Stepwise edits to a minibinder for a bacterial DUF4398 protein

The target was a bacterial DUF4398 domain-containing protein.

Target sequence: MYRYISGIVVLSMLWSGTALGAGVSRETAERIRQLGDIAATMAKGKSAEYAKDLLDVAQATITAAQAAITAGNEKEALQKAELADLQLKVADAKGAEKDLSEQVAVRRSELKKLEAQLERYRQGEEN

Starting binder: MSKEELIKLLKEFVELYKEVEDLMKRIKKSDDEEEEKKLEEELEEKNKKLIEVMDKLFDNGVTAEQLARALIIREALENQ

Predicted complex (target, then binder):
């Protein structure tokens, strides 16, 4: 079942994605294209691994922005673009935070093993 | 806009964003088609309100980067 975007909505946008940008400025359409490129790049990186749900939401928002371009609704297209930009920034930051947190956990485990090993040497030396 | 009104608007933004996130999680977990449809309708309503609040914040000089940082900081504090 669809959670964020139905297959019908995605297909409708592809079907309607032609030549109806008469009410939408070139700058707005270019910004939305750039957001799509950023989302696609992030889908190949660490953000896809650690922030997949939020990246999926951003993709849905970009698709909605593209639908607004097709409908000639520049205000809606700009608003969706602003929301998508926010969502991508949050996804990127979450991915980086989780990656770092995992690296810290591994190093903490390694340190704990070394501390236990050192304590054994101390106990053996005192005995 | 006054500082008090801006702070109130920022608080409203954070609340709406969290509500949107919660709705998305509930939709993902739902096994009931009627429940999912009702949640999706609620999500659309919350998204419209969220966008309205964001537009007011942007009109007053707040950037998307600032909003994203606020959300990350709030989430980090909640997870401590």
């Amino acid at each position: 079942m669809y959670r964020y975007i139905s297959g019908i909505v995605v297909l409708s946008m592809l079907w309607s994605g032609t030549a109806l940008g008469a009410g939408v400025s070139r700058e707005t359409a270019e910004r939305i294209r750039q957001l799509g490129d950023i989302a696609a790049t992030m889908a190949k990186g660490k953000s896809a691994e650690y922030a997949k749900d939020l990246l999926d939401v951003a993709q849905a928002t970009i698709t909605a922005a593209q639908a607004a371009i097709t409908a000639g609704n520049e205000k809606e297209a700009l608003q969706k673009a602003e929301l998508a930009d926010l969502q991508l920034k949050v996804a990127d930051a979450k991915g980086a935070e989780k990656d770092l947190s995992e690296q810290v956990a591994v190093r903490r485990s390694e340190l704990k093993k070394l501390e236990a090993q050192l304590e054994r040497y101390r106990q053996g030396e005192e005995n | 806009m006054s500082k008090e009104e801006l702070i109130k608007l920022l608080k409203e933004f954070v609340e709406l964003y969290k509500e949107v996130e919660d709705l998305m999680k509930r939709i993902k977990k739902s096994d009931d088609e009627e429940e999912e449809k009702k949640l999706e309708e609620e999500l659309e309503e919350k998204n419209k309100k969220l966008i309205e609040v964001m537009d007011k914040l942007f009109d007053n000089g707040v950037t998307a980067e600032q909003l994203a940082r606020a959300l990350i900081i709030r989430e980090a504090l909640e997870n401590q």

Every structure and binding outcome here came from computation, and none was measured.

Step 1. Binder methionine 24 to glutamine (helix 1) and leucine 71 to valine (helix 3) were applied to the starting design, which had no reliable placement on the target. The calculation strongly favored the pair, and it became the working design. Gln24 now lay against target Val57, and Val71 against target Val90. A polar amide and a shorter hydrophobic side chain may have fitted better, though their contributions were not separated.

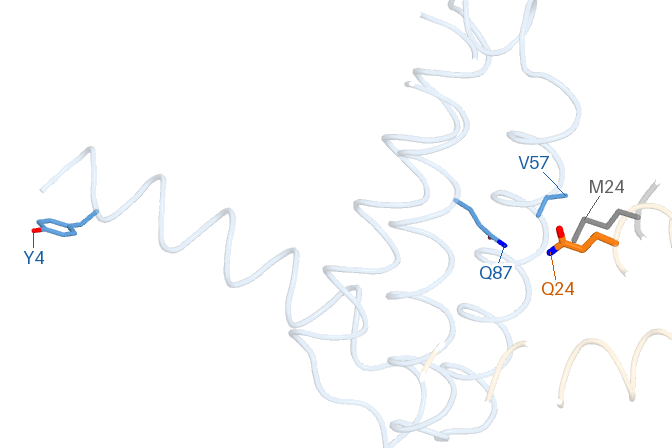
Methionine 24 to glutamine near target Tyr4, Val57 and Gln87, with the old side chain gray, the new one orange and target residues blue. The close-ups each come from a single predicted structure, whose polar contacts are dashed; the discussion ignores those that don't recur across predictions.

Step 2. The edits were aspartate 55 to asparagine (helix 2), glutamate 65 to aspartate (helix 3) and valine 71 to leucine. Asp55 had sat near the like-charged target Glu82, while Glu65 touched target Lys89 and Val71 target Val90. Binding was predicted to weaken sharply, and the edits were dropped. The binder lost its defined placement, possibly because leucine was too bulky beside Val90.

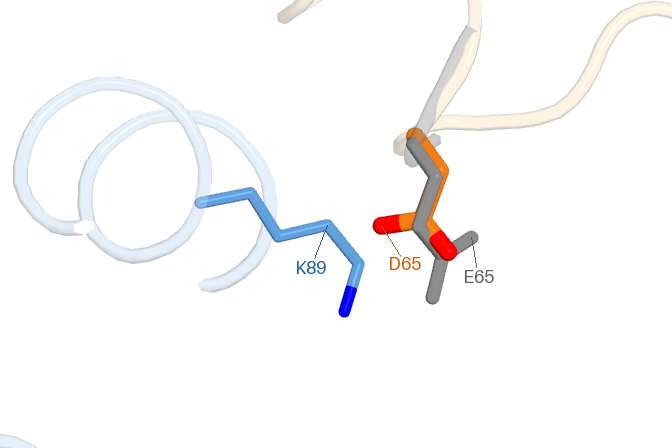
Glutamate 65 to aspartate beside target Lys89.

Step 3. Helix 3 received glutamate 65 to isoleucine, isoleucine 72 to threonine and glutamate 75 to glutamine. Glu65 had touched target Lys89, Ile72 had met target Ala93 and Lys94, and Glu75 had formed a salt bridge with Lys94. The calculation strongly disfavored the set, which was discarded. No dependable complex emerged, perhaps because acids facing lysines and some hydrophobic surface disappeared together.

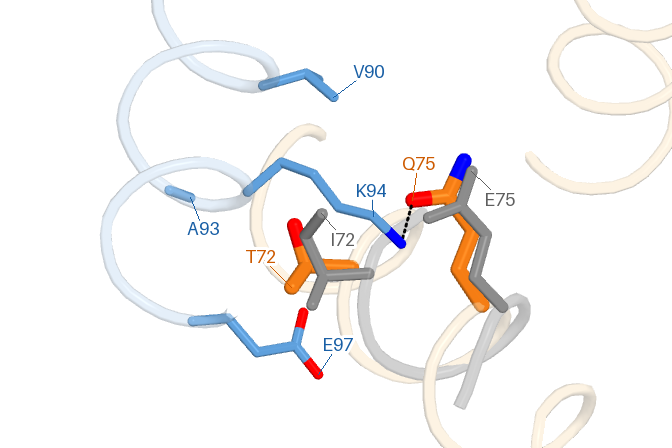
Isoleucine 72 to threonine and glutamate 75 to glutamine near target Val90, Ala93, Lys94 and Glu97.

Step 4. Phenylalanine 58 to leucine (helix 2) accompanied glutamate 65 to aspartate. The old residues had rested on target Glu82 and Lys89, respectively. This variant was predicted to bind more weakly and was not kept. Both contacts persisted, and Asp65 added a salt bridge to Lys89, but binder Glu44 lost its bridge to target Lys80 and binder Asn47 left target Leu83. The smaller leucine may have shifted helix 2.

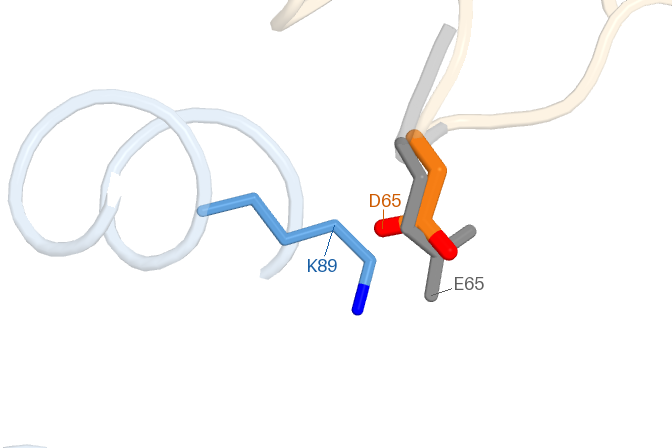
Glutamate 65 to aspartate next to target Lys89.

Step 5. The edits were glutamate 44 to glutamine (helix 2), leucine 67 to alanine (helix 3) and valine 71 to threonine. Glu44 had bridged to target Lys80 near the acidic target Glu76, Leu67 had grazed target Leu86, and Val71 had touched target Val90. Predicted to destabilize the complex greatly, they were abandoned. Placement became uncertain, plausibly through the loss of both a charge pair and hydrophobic cover.

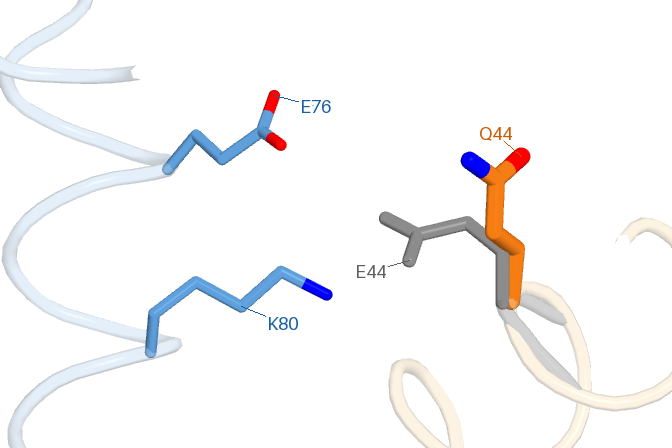
Glutamate 44 to glutamine, overlaid on the earlier pose, with target Glu76 and Lys80.

Step 6. Glutamate 65 to methionine was paired with leucine 67 to lysine. Glu65 had contacted target Lys89, and Leu67 had just reached target Leu86. Much weaker binding was predicted, so the working design stood. The new residues touched the same partners, and binder Lys28 gained a salt bridge to target Asp56, although it neared target Lys52 and binder Asn47 left target Leu83. Burying a charge against Leu86 may have been costly.

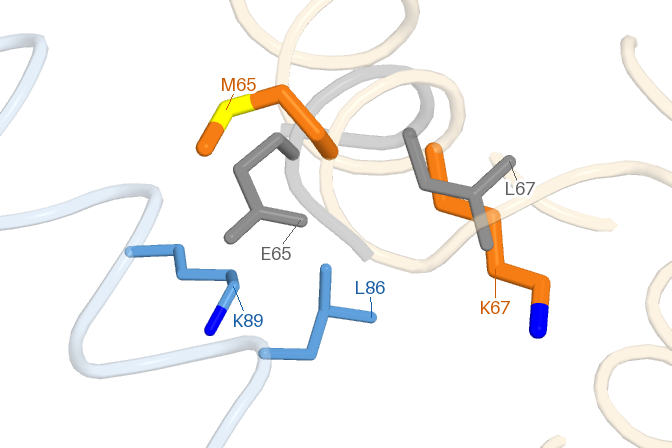
Glutamate 65 to methionine and leucine 67 to lysine with target Leu86 and Lys89.

Step 7. The edits were serine 2 to glycine (a loop), alanine 64 to threonine (helix 3) and isoleucine 72 to methionine. Ser2 had no stable target contact, Ala64 had touched target Lys89, and Ile72 target Ala93 and Lys94. The set was predicted to strengthen binding and entered the working design. Thr64 hydrogen-bonded to target Glu82 and met Asp85, Leu86 and Lys89, while Met72 kept the old partners and Gly2 stayed clear. Binder Asp55 traded its closeness to Glu82 for a hydrogen bond to target Gln79. Threonine's hydroxyl and methyl plausibly suited this mixed surface, but the edit was not isolated.

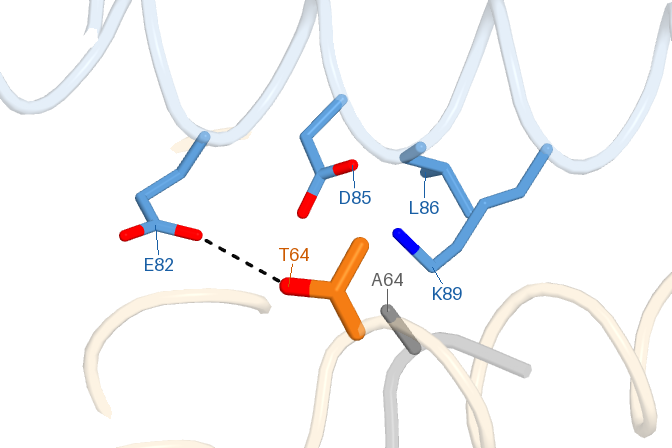
Alanine 64 to threonine among target Glu82, Asp85, Leu86 and Lys89.

Step 8. Threonine 64 to serine, leucine 67 to tyrosine and glutamate 75 to aspartate came together. Thr64 had spanned target Glu82, Asp85, Leu86 and Lys89, Leu67 had brushed Leu86, and Glu75 had paired with target Lys94. The variant was heavily disfavored by the calculation and set aside. It found no settled position, perhaps because tyrosine crowded the interface or the shorter side chains lost their reach.

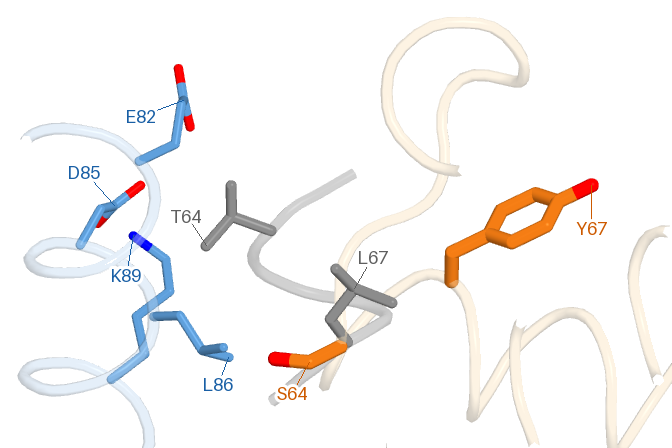
Threonine 64 to serine and leucine 67 to tyrosine, overlaid on the earlier pose, with target Glu82, Asp85, Leu86 and Lys89.

Step 9. Tyrosine 17 to phenylalanine (helix 1) joined methionine 72 to isoleucine. Tyr17 had lain on target Leu86 and Val90, and Met72 on target Ala93 and Lys94. Predicted binding was essentially unchanged, and neither edit was adopted. Phe17 kept the ring's contacts, while Ile72 touched only Ala93. The tyrosine hydroxyl therefore seemed dispensable here.

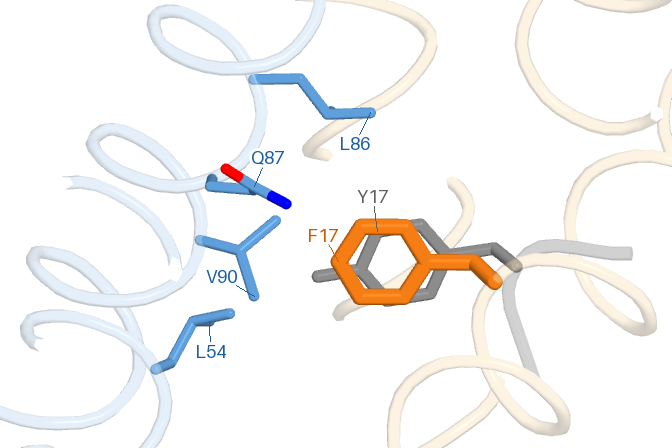
Tyrosine 17 to phenylalanine near target Leu54, Leu86, Gln87 and Val90.

Step 10. The edits were phenylalanine 13 to arginine (helix 1), leucine 50 to glutamate (helix 2) and glutamate 75 to arginine. Phe13 had contacted target Leu86, Leu50 had skimmed target Leu83, and Glu75 had bridged to target Lys94. The complex was predicted to be far less stable, and the edits were dropped. No reliable arrangement remained, probably because charges now faced leucines and arginine faced a lysine.

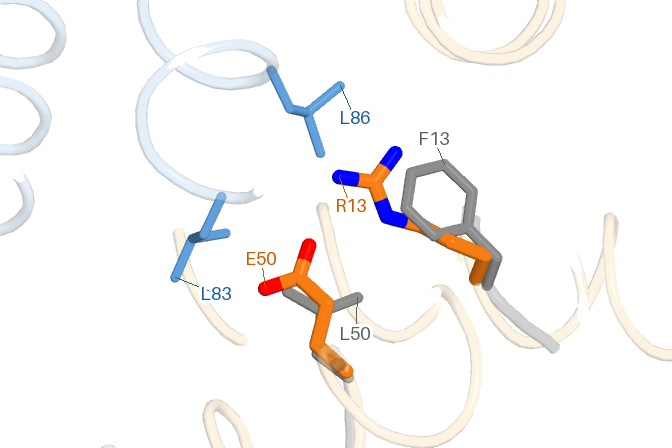
Phenylalanine 13 to arginine and leucine 50 to glutamate, overlaid on the earlier pose, with target Leu83 and Leu86.

Step 11. Tyrosine 17 to lysine came with valine 71 to methionine and glutamate 75 to aspartate. Tyr17 had covered target Leu86 and Val90, Val71 had also met Val90, and Glu75 had paired with target Lys94. The calculation strongly disfavored this combination, and it went no further. The binder could not be placed with confidence. Lysine was likely a poor substitute for a ring on hydrophobic ground, though either other edit could have contributed.

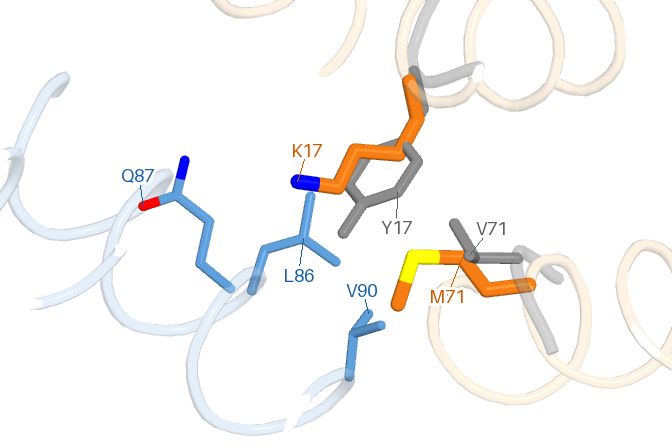
Tyrosine 17 to lysine and valine 71 to methionine, overlaid on the earlier pose, with target Leu86, Gln87 and Val90.

Step 12. Helix 2 received glutamate 42 to glutamine, asparagine 47 to glutamate and isoleucine 51 to asparagine. Glu42 had no lasting target contact, Asn47 had grazed target Leu83, and Ile51 had touched target Gln79 and Leu83. Predicted to bind more tightly, this variant became the working design. Glu47 lay along target Lys80 and Leu83 and formed a salt bridge with Lys80, Asn51 retained only Gln79, and Gln42 stayed clear. Binder Tyr17 gained target Leu83 and Gln87. The new charge pair may have helped offset lost contacts, including binder Lys28's bridge to target Asp53.

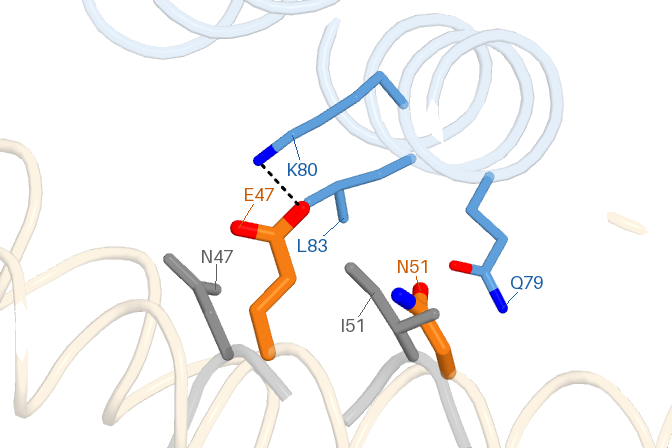
Isoleucine 51 to asparagine and asparagine 47 to glutamate near target Gln79, Lys80 and Leu83.

Step 13. Tyrosine 17 to asparagine was combined with glutamate 65 to aspartate. Tyr17 had rested on target Leu83, Leu86 and Gln87, and Glu65 on target Lys89. The pair was predicted to weaken binding and was discarded. Asp65 bridged to Lys89, but Asn17 only brushed the leucines, and binder Gln24 and Lys25 lost polar links to target Val57 and Asp53. Removing the ring probably loosened helix 1.

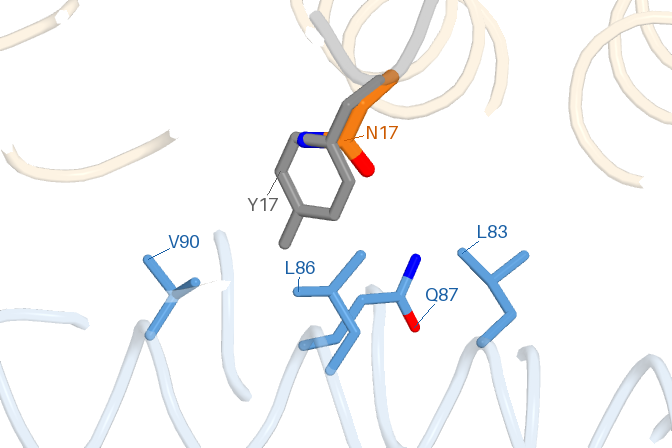
Tyrosine 17 to asparagine near target Leu83, Leu86, Gln87 and Val90.

Step 14. Helix 3 received glutamate 65 to aspartate, leucine 67 to methionine and leucine 77 to glutamate. Glu65 had touched target Lys89, Leu67 had met target Leu86, and Leu77 had no regular partner. The calculation showed no clear preference, so the working design stayed. Met67 preserved the hydrophobic contact, and Glu77 remained clear. Asp65 bridged to Lys89, and binder Thr64 gained hydrogen bonds to target Asp85 and Lys89, so the contacts did not explain the flat result.

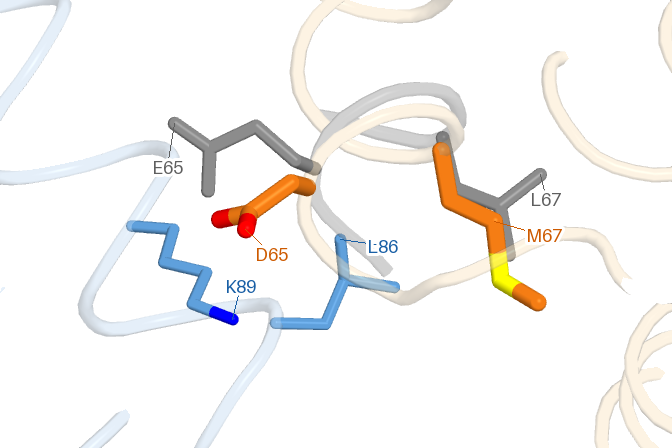
Glutamate 65 to aspartate and leucine 67 to methionine with target Leu86 and Lys89.

Step 15. The edits were phenylalanine 13 to tyrosine, glutamine 24 to leucine and asparagine 51 to serine. Phe13 had touched target Leu86 and Asn51 target Gln79, while Gln24 had hydrogen-bonded to target Thr61, Gln87 and the Val57 backbone. A large destabilization was predicted, and none was retained. The binding arrangement became undefined, possibly because leucine could not supply those hydrogen bonds.

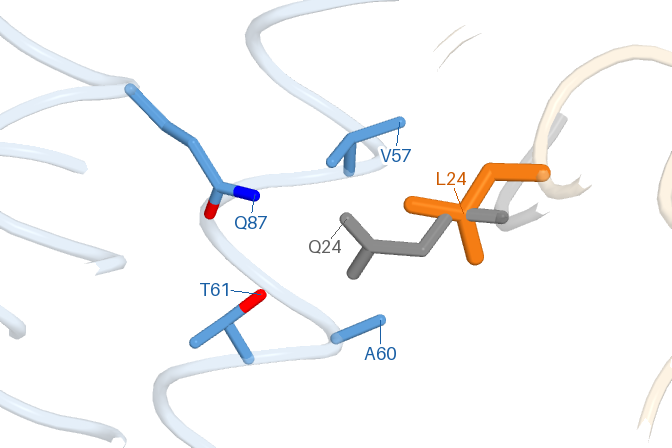
Glutamine 24 to leucine near target Val57, Ala60, Thr61 and Gln87.

Step 16. Valine 20 to methionine (helix 1), glutamate 47 to lysine and glutamate 75 to aspartate were tried together. Val20 had skimmed target Leu83, while Glu47 and Glu75 had bridged to target Lys80 and Lys94, respectively. The variant was predicted to bind far more weakly and was dropped. No trustworthy placement survived, and repulsion between binder Lys47 and target Lys80 was one plausible cause.

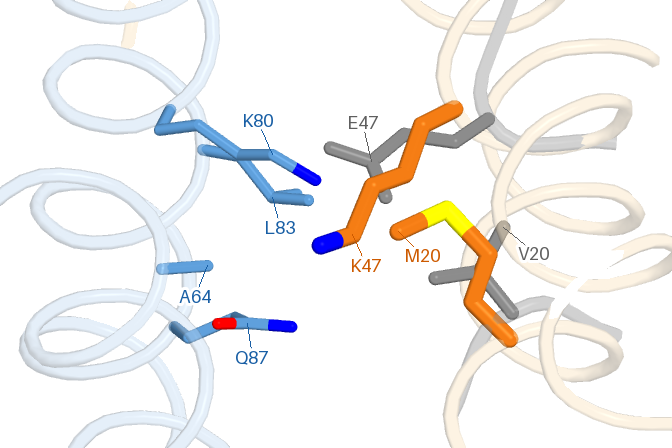
Glutamate 47 to lysine and valine 20 to methionine, overlaid on the earlier pose, with target Ala64, Lys80, Leu83 and Gln87.

Step 17. Glutamate 65 to aspartate accompanied glutamate 78 to glutamine (helix 3). Glu65 had touched target Lys89, and Glu78 had no consistent contact. Predicted stability held about level, and the edits were not adopted. Asp65 again bridged to Lys89, while Gln78 stayed clear. Either acid apparently served, suggesting that the accompanying edits drove the losses in steps 2, 4 and 13.

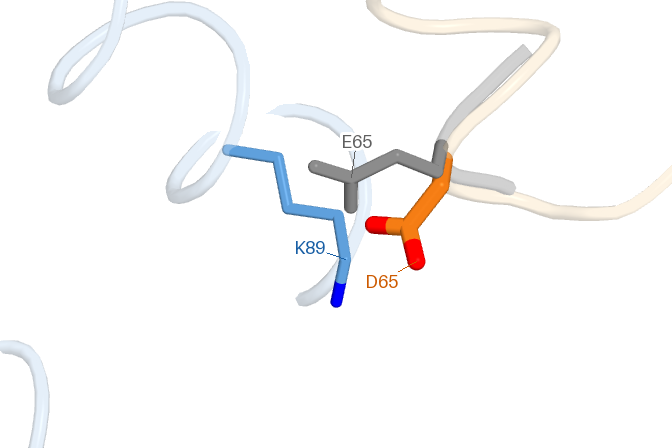
Glutamate 65 to aspartate facing target Lys89.

Step 18. The edits were glutamate 21 to methionine (helix 1), glutamine 24 to methionine and leucine 67 to isoleucine. Glu21 had touched target Leu54, Gln24 had hydrogen-bonded to target Val57, Thr61 and Gln87, and Leu67 had met target Leu86. The calculation disfavored the set, leaving the working design unchanged. Met21 reached Val57 and Gln87, and Ile67 kept Leu86. Met24 touched Val57 without hydrogen bonds, and binder Lys25 lost its bridge to target Asp53. Hydrophobic contact seemingly could not replace those polar links.

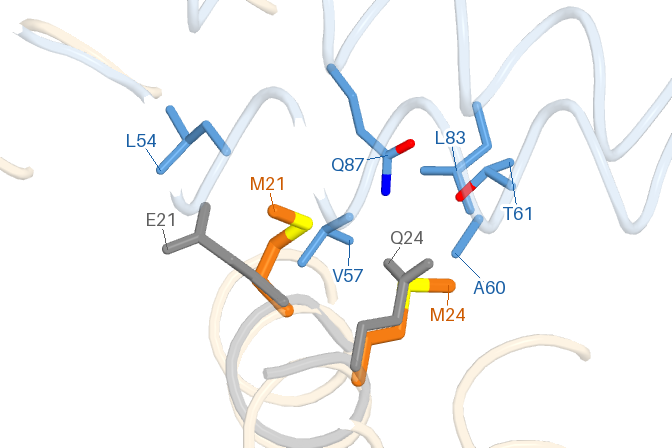
Glutamine 24 to methionine and glutamate 21 to methionine near target Leu54, Val57, Ala60, Thr61, Leu83 and Gln87.

The best design came from step 12 and carried the edits of steps 1, 7 and 12. It had a confidently modelled interface and was predicted to bind far more tightly than the start.

Final binder: MGKEELIKLLKEFVELYKEVEDLQKRIKKSDDEEEEKKLEEQLEEKEKKLNEVMDKLFDNGVTTEQLARAVMIREALENQ

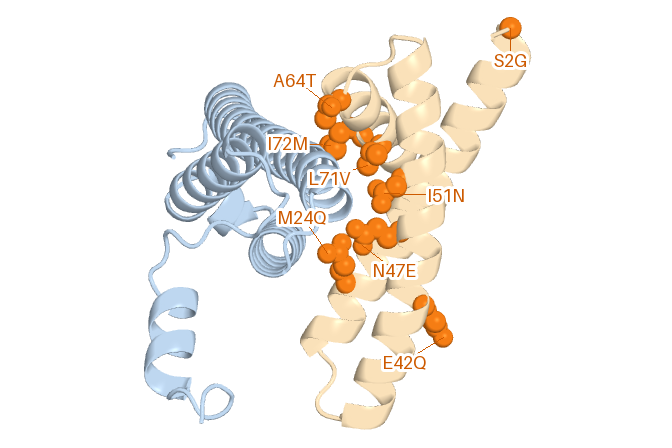
The final complex, with the target pale blue, the binder pale orange and side chains differing from the start as orange spheres.

The predictions favored hydrophobic cover for target Leu83, Leu86 and Val90: aromatic rings at binder positions 13 and 17, leucine or methionine at 67, and compact valine at 71. Around this patch they favored Gln24 hydrogen-bonding to target Val57, Thr61 and Gln87, Thr64 beside target Asp85 and Lys89, and methionine or isoleucine at 72 against target Ala93. Complementary charges completed the interface, with binder Glu47 facing Lys80, either acid at 65 facing Lys89, binder Glu75 facing Lys94, and binder Lys25 facing Asp53.

The calculation disfavored variants that put charges against the hydrophobic patch, removed the ring at 17, made position 24 hydrophobic, reversed the charge at 47, or replaced Val71 or Glu75. Because edits always came in groups, these preferences remained inferences for any single position.